# Minibinder design review: a Stage 0 sporulation protein A homolog

The target is a Stage 0 sporulation protein A homolog from Bacillota, possibly a single domain of it. The site is a mostly helical surface, with acidic residues around a small hydrophobic patch and arginines at its edges.

Target sequence: MLKLLIVDDEEMICQPIANIIDWEKYDIRLIGTCTDGVDAYHTILDECPDIVMNDIRMPGISGLELIERISRTDLNTQFIILSGYGEFDYAKRAMKCGVRHYLLKPCTEEQIIDCICLSSRCFFRNLR

Starting binder, 69 residues: SLRELRDILSEMVPESVRREWREIQARLQRAGSFEERLRIRQERKAFLKRNPIFKQLMEAEFSIELEEN

The two are predicted to dock like this:
């Protein structure tokens, strides 16, 4: 069962996504949601999620800074970037840090699940 | 500079707030079940919301460490 963390500030509609999707149907365990980068950083260290869906722009610690810091650890966390329209420069910078998957907001349940499945294949391959 | 901001914020954070943070983190490390860790993580989230100066300090320290590798 894949462990998923969702990271999003107050202005994201991510809470409906977290609450509406039946994650167990897809063999995913939602371990929580975080609304700021400090909480997110420590939650990633505490729980070692397989996948983090992360809003790229957040006040304080940005999604990009979070990805950059985690990339320097021994964790094999895979990131899915949530991007608003017009945030292309941030997406390019995330790809330099090794992020290969992104979703444009608003996104559907199908788009989210497909992206997680693609990310999980990369994760298991890297572990072995 | 970022280090000057960190130093100013550090002086503004009471020791009681720093102690509460350490206690939350220690409790989380000792917790054995996912359900217990989930409850403690919710406490941490609330702690950060009611202590914005401490959160800003943590953000500054995060950025300094990122610069230093």
């Amino acid at each position: 069962m894949l462990k998923l963390l969702i990271v999003d500030d107050e202005e994201m509609i991510c809470q409906p996504i977290a609450n509406i999707i039946d994650w167990e149907k897809y063999d995913i365990r939602l371990i929580g949601t975080c609304t700021d980068g400090v909480d997110a950083y420590h939650t990633i260290l505490d729980e070692c999620p397989d996948i983090v869906m992360n809003d790229i722009r957040m006040p304080g610690i940005s999604g990009l800074e979070l990805i950059e810091r985690i990339s320097r650890t021994d964790l094999n966390t895979q990131f899915i970037i949530l991007s608003g329209y017009g945030e292309f420069d941030y997406a390019k910078r995330a790809m330099k840090c090794g992020v290969r998957h992104y979703l444009l907001k608003p996104c559907t349940e199908e788009q989210i699940i497909d992206c997680i499945c693609l990310s999980s294949r990369c994760f298991f391959r890297n572990l072995r | 500079s970022l280090r000057e901001l960190r130093d100013i914020l550090s002086e503004m954070v009471p020791e009681s707030v720093r102690r509460e943070w350490r206690e939350i983190q220690a409790r989380l490390q000792r917790a054995g079940s996912f359900e217990e860790r989930l409850r403690i993580r919710q406490e941490r989230k609330a702690f950060l919301k009611r202590n914005p100066i401490f959160k800003q300090l943590m953000e500054a320290e995060f950025s300094i460490e990122l610069e230093e590798n």

Binder helix 2 meets target H42 and D46. Helix 3 presents arginines to target D39, D46 and E47, while helix 4 runs from target V38 past Y41 and I61 to R69 and R72. All structures and binding effects here are computed, not measured, and may be mistaken.

## Step 1

K45->R + S63->K is predicted to improve binding over the start, and the pair becomes the current lead. On helix 3, R45 keeps the hydrogen bond to the target's T33 backbone and adds a salt bridge to D39. On helix 4, serine only grazed target E65, whereas K63 forms a salt bridge with it and hydrogen-bonds to the G60 backbone. Both edits suit an acidic surface, so either could be responsible.

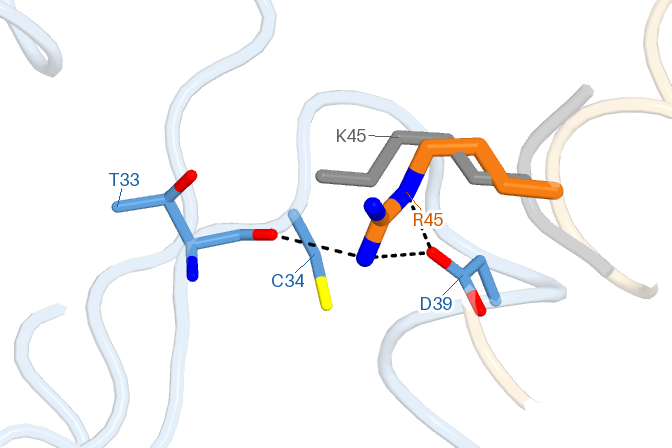
K45->R beside target T33, C34 and D39, with the old side chain gray, the new one orange and target residues blue. Each close-up shows one of several predicted models, with close polar atoms joined by dashes; a bond that most other predictions lack is treated as absent in the text.

## Step 2

K55->Y + M58->E ranks far lower than the current lead. Both original helix 4 residues rest against target V38, and the variant cannot be placed reliably. A carboxylate beside that valine may be costly, though the tyrosine could also contribute.

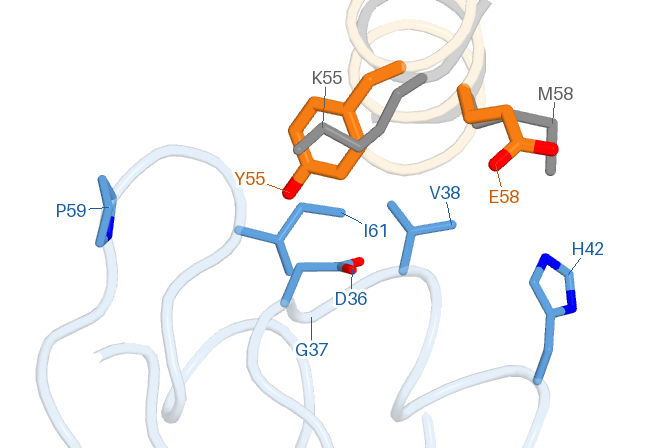
K55->Y + M58->E near target D36, V38 and H42.

## Step 3

With F34->D + L38->F, the modelled interface deteriorates sharply. On helix 3, D34 trades phenylalanine's packing against target I31 for a salt bridge to R29. Binder L38 only brushed target I31, and F38 finds no steady partner. Binder R37 also loses its packing against target E47. The new charge pair seems a poor substitute for nonpolar contact.

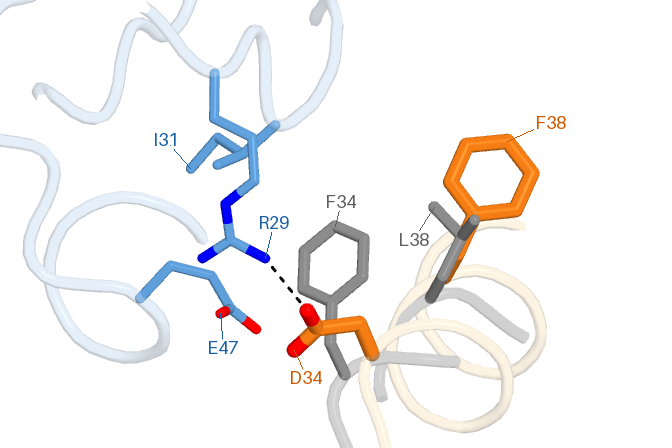
F34->D + L38->F near target R29, I31 and E47.

## Step 4

W21->F + F34->D is expected to hurt considerably. On helix 2, tryptophan lies against target H42, which the smaller F21 hardly reaches. Binder D34 again pairs with target R29 and gives up I31. Each edit removes aromatic packing, a plausible source of the loss.

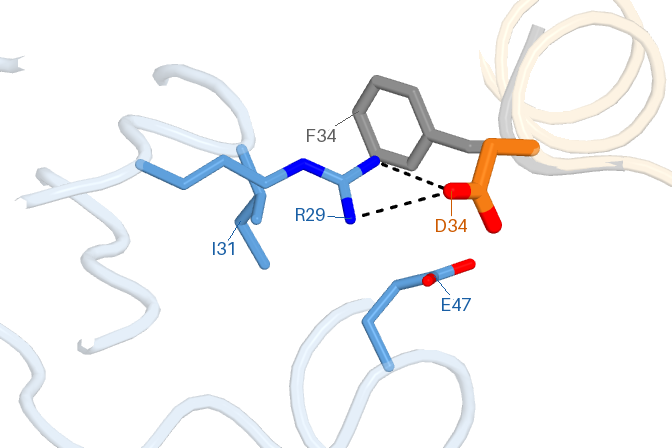
F34->D beside target R29, I31 and E47.

## Step 5

M58->E + E61->K underperforms badly in silico. Binder E58 still touches target V38, as methionine did, and position 61 makes no steady contact either way. Binder K55 gains packing against target D36, while binder L28 leaves target D46. A charge pressed against valine is the likelier problem, although it is not tested alone.

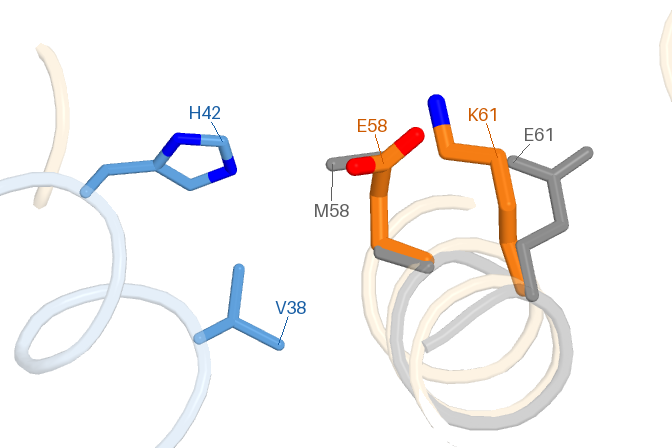
M58->E + E61->K with target V38 and H42.

## Step 6

L28->I + E65->D ranks higher, and both edits join the current lead. On helix 2, I28 keeps leucine's contact with target D46. On helix 4, the shorter D65 adds a salt bridge to the existing packing against target R69, perhaps by positioning its charge better. Binder F34 gains contact with target E47, but binder R37, R41 and F62 each lose an interaction, so the contacts explain the gain only partly.

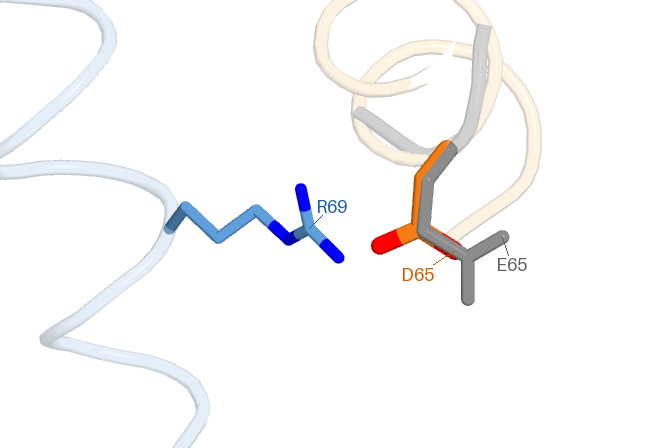
Binder E65->D beside target R69.

## Step 7

W21->F + K55->Y is predicted to impair binding severely. F21 again retains little contact with target H42. Y55 stays against target V38 but replaces lysine's salt bridge to D36 with a hydrogen bond and packing. Binder R44 also loses its bonds to target D39 and T43, suggesting that the disturbance spreads to helix 3.

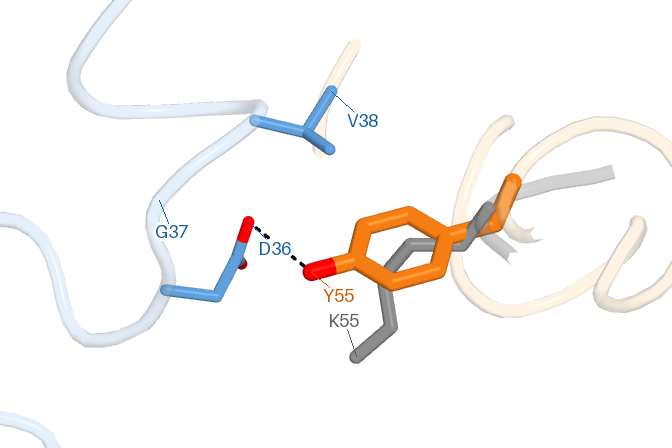
K55->Y beside target D36, G37 and V38.

## Step 8

F34->D + K55->Y ranks far below the current lead. F34's packing across target R29, I31 and E47 shrinks to a salt bridge with R29. Y55 hydrogen-bonds to target D36 and the G37 backbone, but these neutral bonds apparently cannot offset the loss of both phenylalanine's packing and lysine's charge.

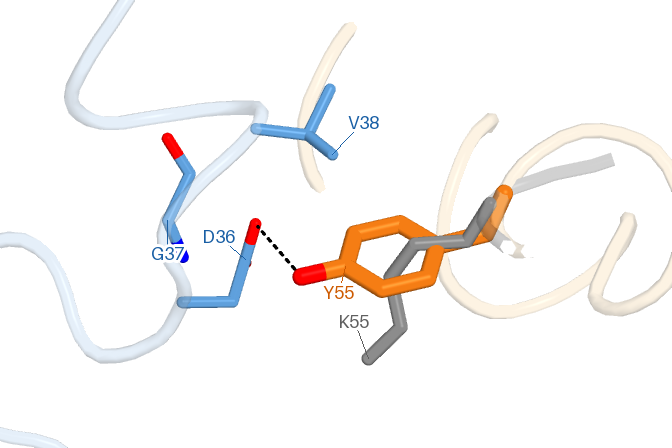
K55->Y with target D36, G37 and V38.

## Step 9

K55->Y + M58->E, now applied to the updated lead, greatly underperforms in silico. No dependable binding arrangement emerges. The pair removes a lysine bridged to target D36 and puts an acid where methionine met target V38, which probably suits this acidic surface poorly.

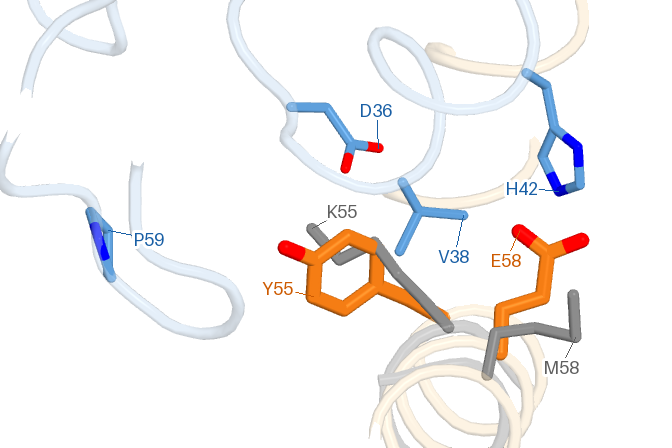
K55->Y + M58->E near target D36, V38, H42 and P59.

## Step 10

R18->K + K55->Y is expected to hurt. Position 18, on helix 2, has no steady target contact with either residue. Y55 again exchanges the salt bridge to target D36 for a hydrogen bond, and binder R44 loses its bonds to target D39 and T43. Despite some gains elsewhere, this points toward a preference for lysine over tyrosine at 55.

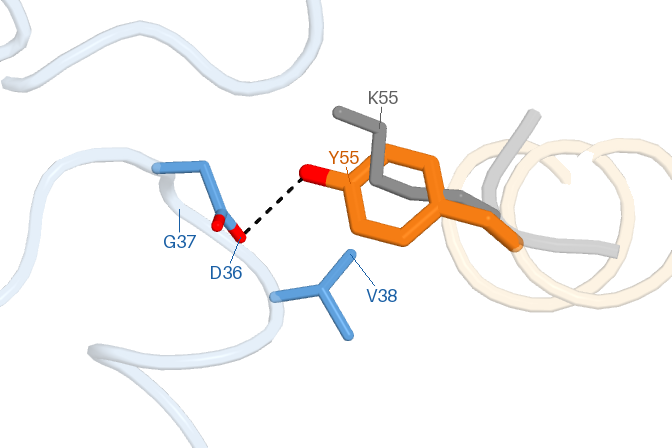
K55->Y near target D36, G37 and V38.

## Step 11

Under L48->E + K63->L, the modelled interface deteriorates greatly. L48, on helix 3, nestles against target V38 and D39, whereas E48 sits near the like charge of target D36. L63 still touches target E65 but cannot form lysine's salt bridge or its hydrogen bond to G60. Added repulsion and lost attraction probably compound each other.

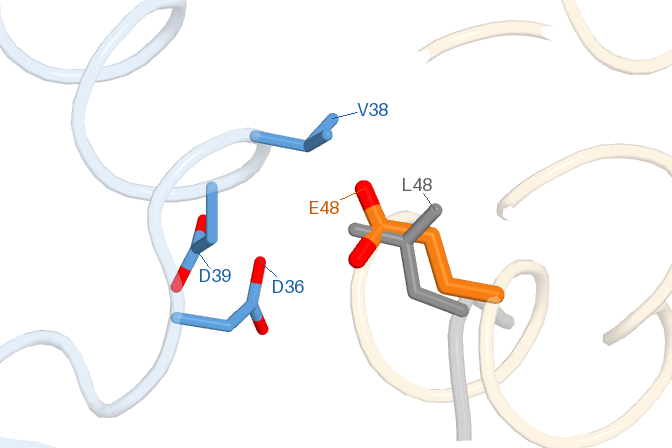
L48->E beside target D36, V38 and D39.

## Step 12

W21->Y + L66->I ranks much lower. Y21 hydrogen-bonds to target H42 in place of tryptophan's packing. On helix 4, I66 keeps its contact with target E65 and its backbone bond to R72, but loses E68 and R69, possibly because isoleucine branches closer to the backbone. Binder K63 also loses its salt bridge.

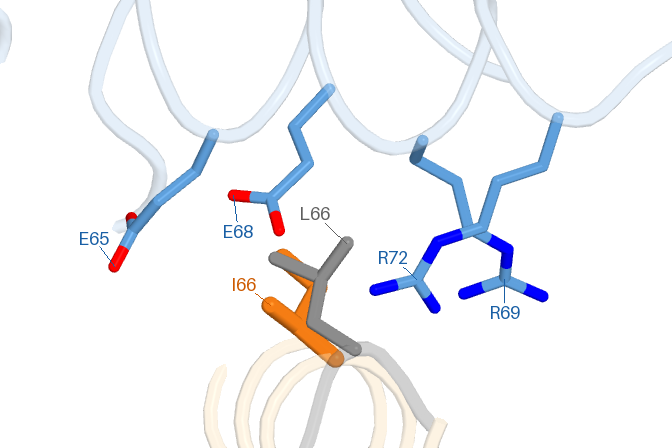
L66->I among target E65, E68, R69 and R72.

## Step 13

L48->I + K63->E is predicted to impair binding heavily. The variant's placement is uncertain, so its contacts cannot be read. Glutamate at 63 would face target E65, lysine's former partner, making repulsion plausible. Isoleucine may also fit target V38 and D39 less well than leucine.

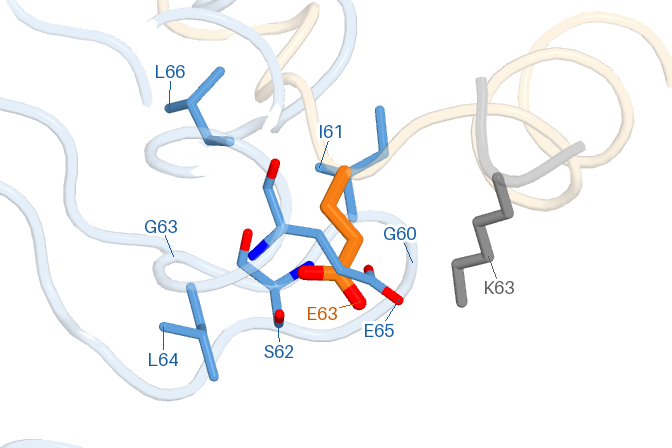
K63->E, with the variant laid onto the earlier design's pose, near target G60, I61 and E65.

## Step 14

K63->L + D65->E underperforms the current lead in silico. Binder position 65 keeps its packing and salt bridge with target R69. L63 retains only packing against target E65, losing the salt bridge and the G60 backbone bond. That loss is the clearer explanation, though the longer acid may play a part.

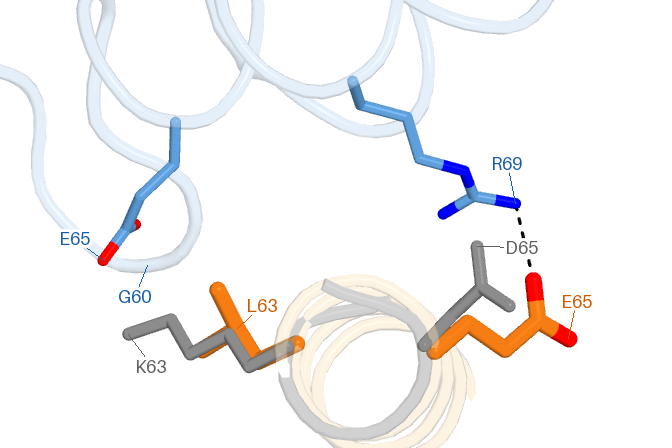
K63->L + D65->E with target G60, E65 and R69.

## Step 15

L48->K + F62->W is expected to hurt greatly, and yields no trustworthy docked structure. In the current lead, F62 on helix 4 sits among target Y41, I61, E65 and R69, where tryptophan may be too bulky. K48 would meanwhile bring a charge to leucine's nonpolar contact with target V38.

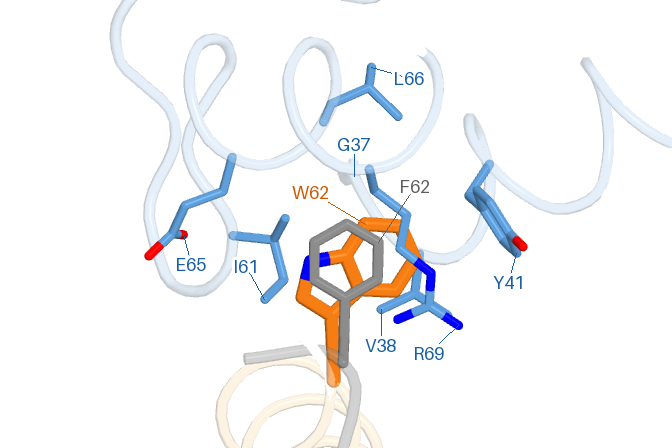
F62->W near target Y41, I61, E65 and R69.

## Step 16

I28->L + K63->S, restoring two starting residues, ranks far lower. The model settles on no reliable arrangement. Serine is probably too short to replace lysine's bonds to target G60 and E65, while leucine at 28 has previously met target D46 as isoleucine does. Since the starting design docks with both residues, contacts do not explain the size of this drop.

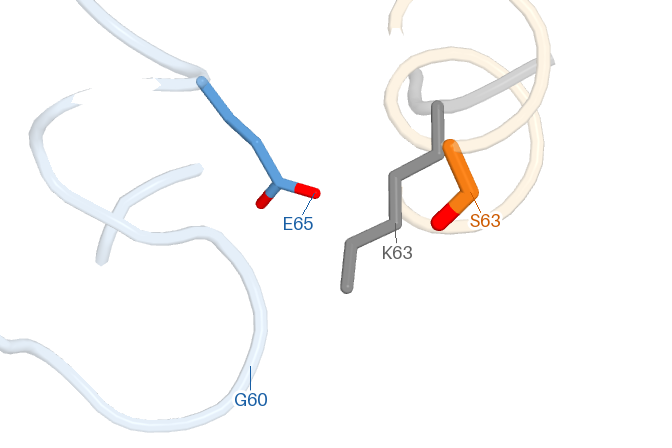
K63->S beside target G60 and E65.

## Step 17

R44->M + E59->Q is predicted to impair binding sharply, leaving the binder's position unresolved. R44, on helix 3, bridges target D39 and D46, hydrogen-bonds to T43 and lies against H42. Methionine cannot reproduce that polar network. Binder E59 contacts target G60 and I61 close to the like charge of D36, but any relief from glutamine appears insufficient.

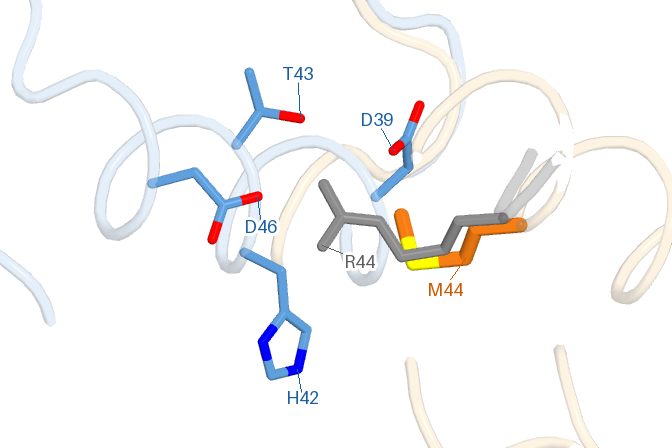
R44->M, with the variant laid onto the earlier design's pose, among target D39, H42, T43 and D46.

## Step 18

With Q25->S + L66->E, the modelled interface deteriorates severely. On helix 2, the shorter S25 loses glutamine's hydrogen bond to target H42. E66 forms salt bridges with target R69 and R72, but gives up leucine's packing and approaches the like charge of E68. Binder K55 and K63 lose their own salt bridges, so the new pairs seem to come at too high a price.

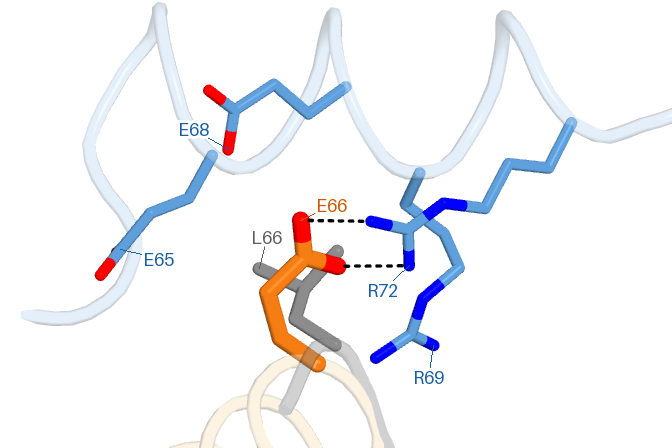
L66->E among target E65, E68, R69 and R72.

## The best design and what the target favors

The best design comes from step 6 and carries L28->I + K45->R + S63->K + E65->D. It ranks far higher than the start in silico, with a confidently predicted interface.

Final sequence: SLRELRDILSEMVPESVRREWREIQARIQRAGSFEERLRIRQERRAFLKRNPIFKQLMEAEFKIDLEEN

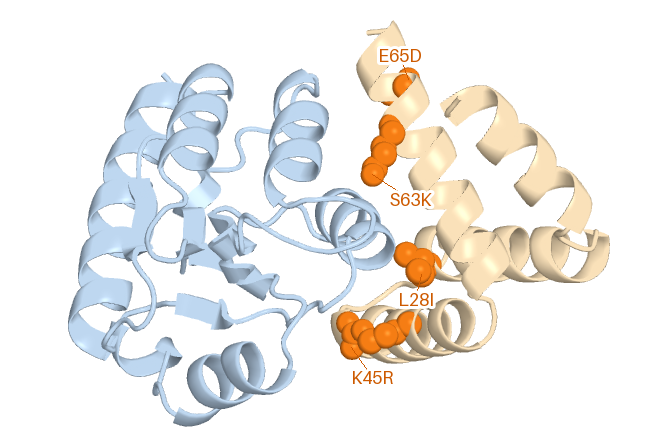
The final complex, with the target pale blue, the binder pale orange and side chains that differ from the start as orange spheres.

Because every step pairs two edits, preferences at single positions are inferences. The predictions favor long, positive side chains facing the target's acids: binder R37 and R41 at target E47, R44 between D39 and D46, R45 at D39, K55 at D36, and K63 at E65. An acid suits binder position 65, opposite target R69, with aspartate in the best design.

They also favor well-fitted packing: binder W21 against target H42, I28 against D46, F34 against I31, L48 and M58 around V38, F62 between Y41 and I61, and L66 along E68 and R69. Binder Q25 supplies a polar side chain long enough to reach target H42.

The predictions argue against acids at binder positions 34, 48, 58, 63 and 66, even where a new salt bridge forms. They likewise disfavor variants that shrink the ring at 21, enlarge it at 62, or remove the positive charge at 44, 55 or 63.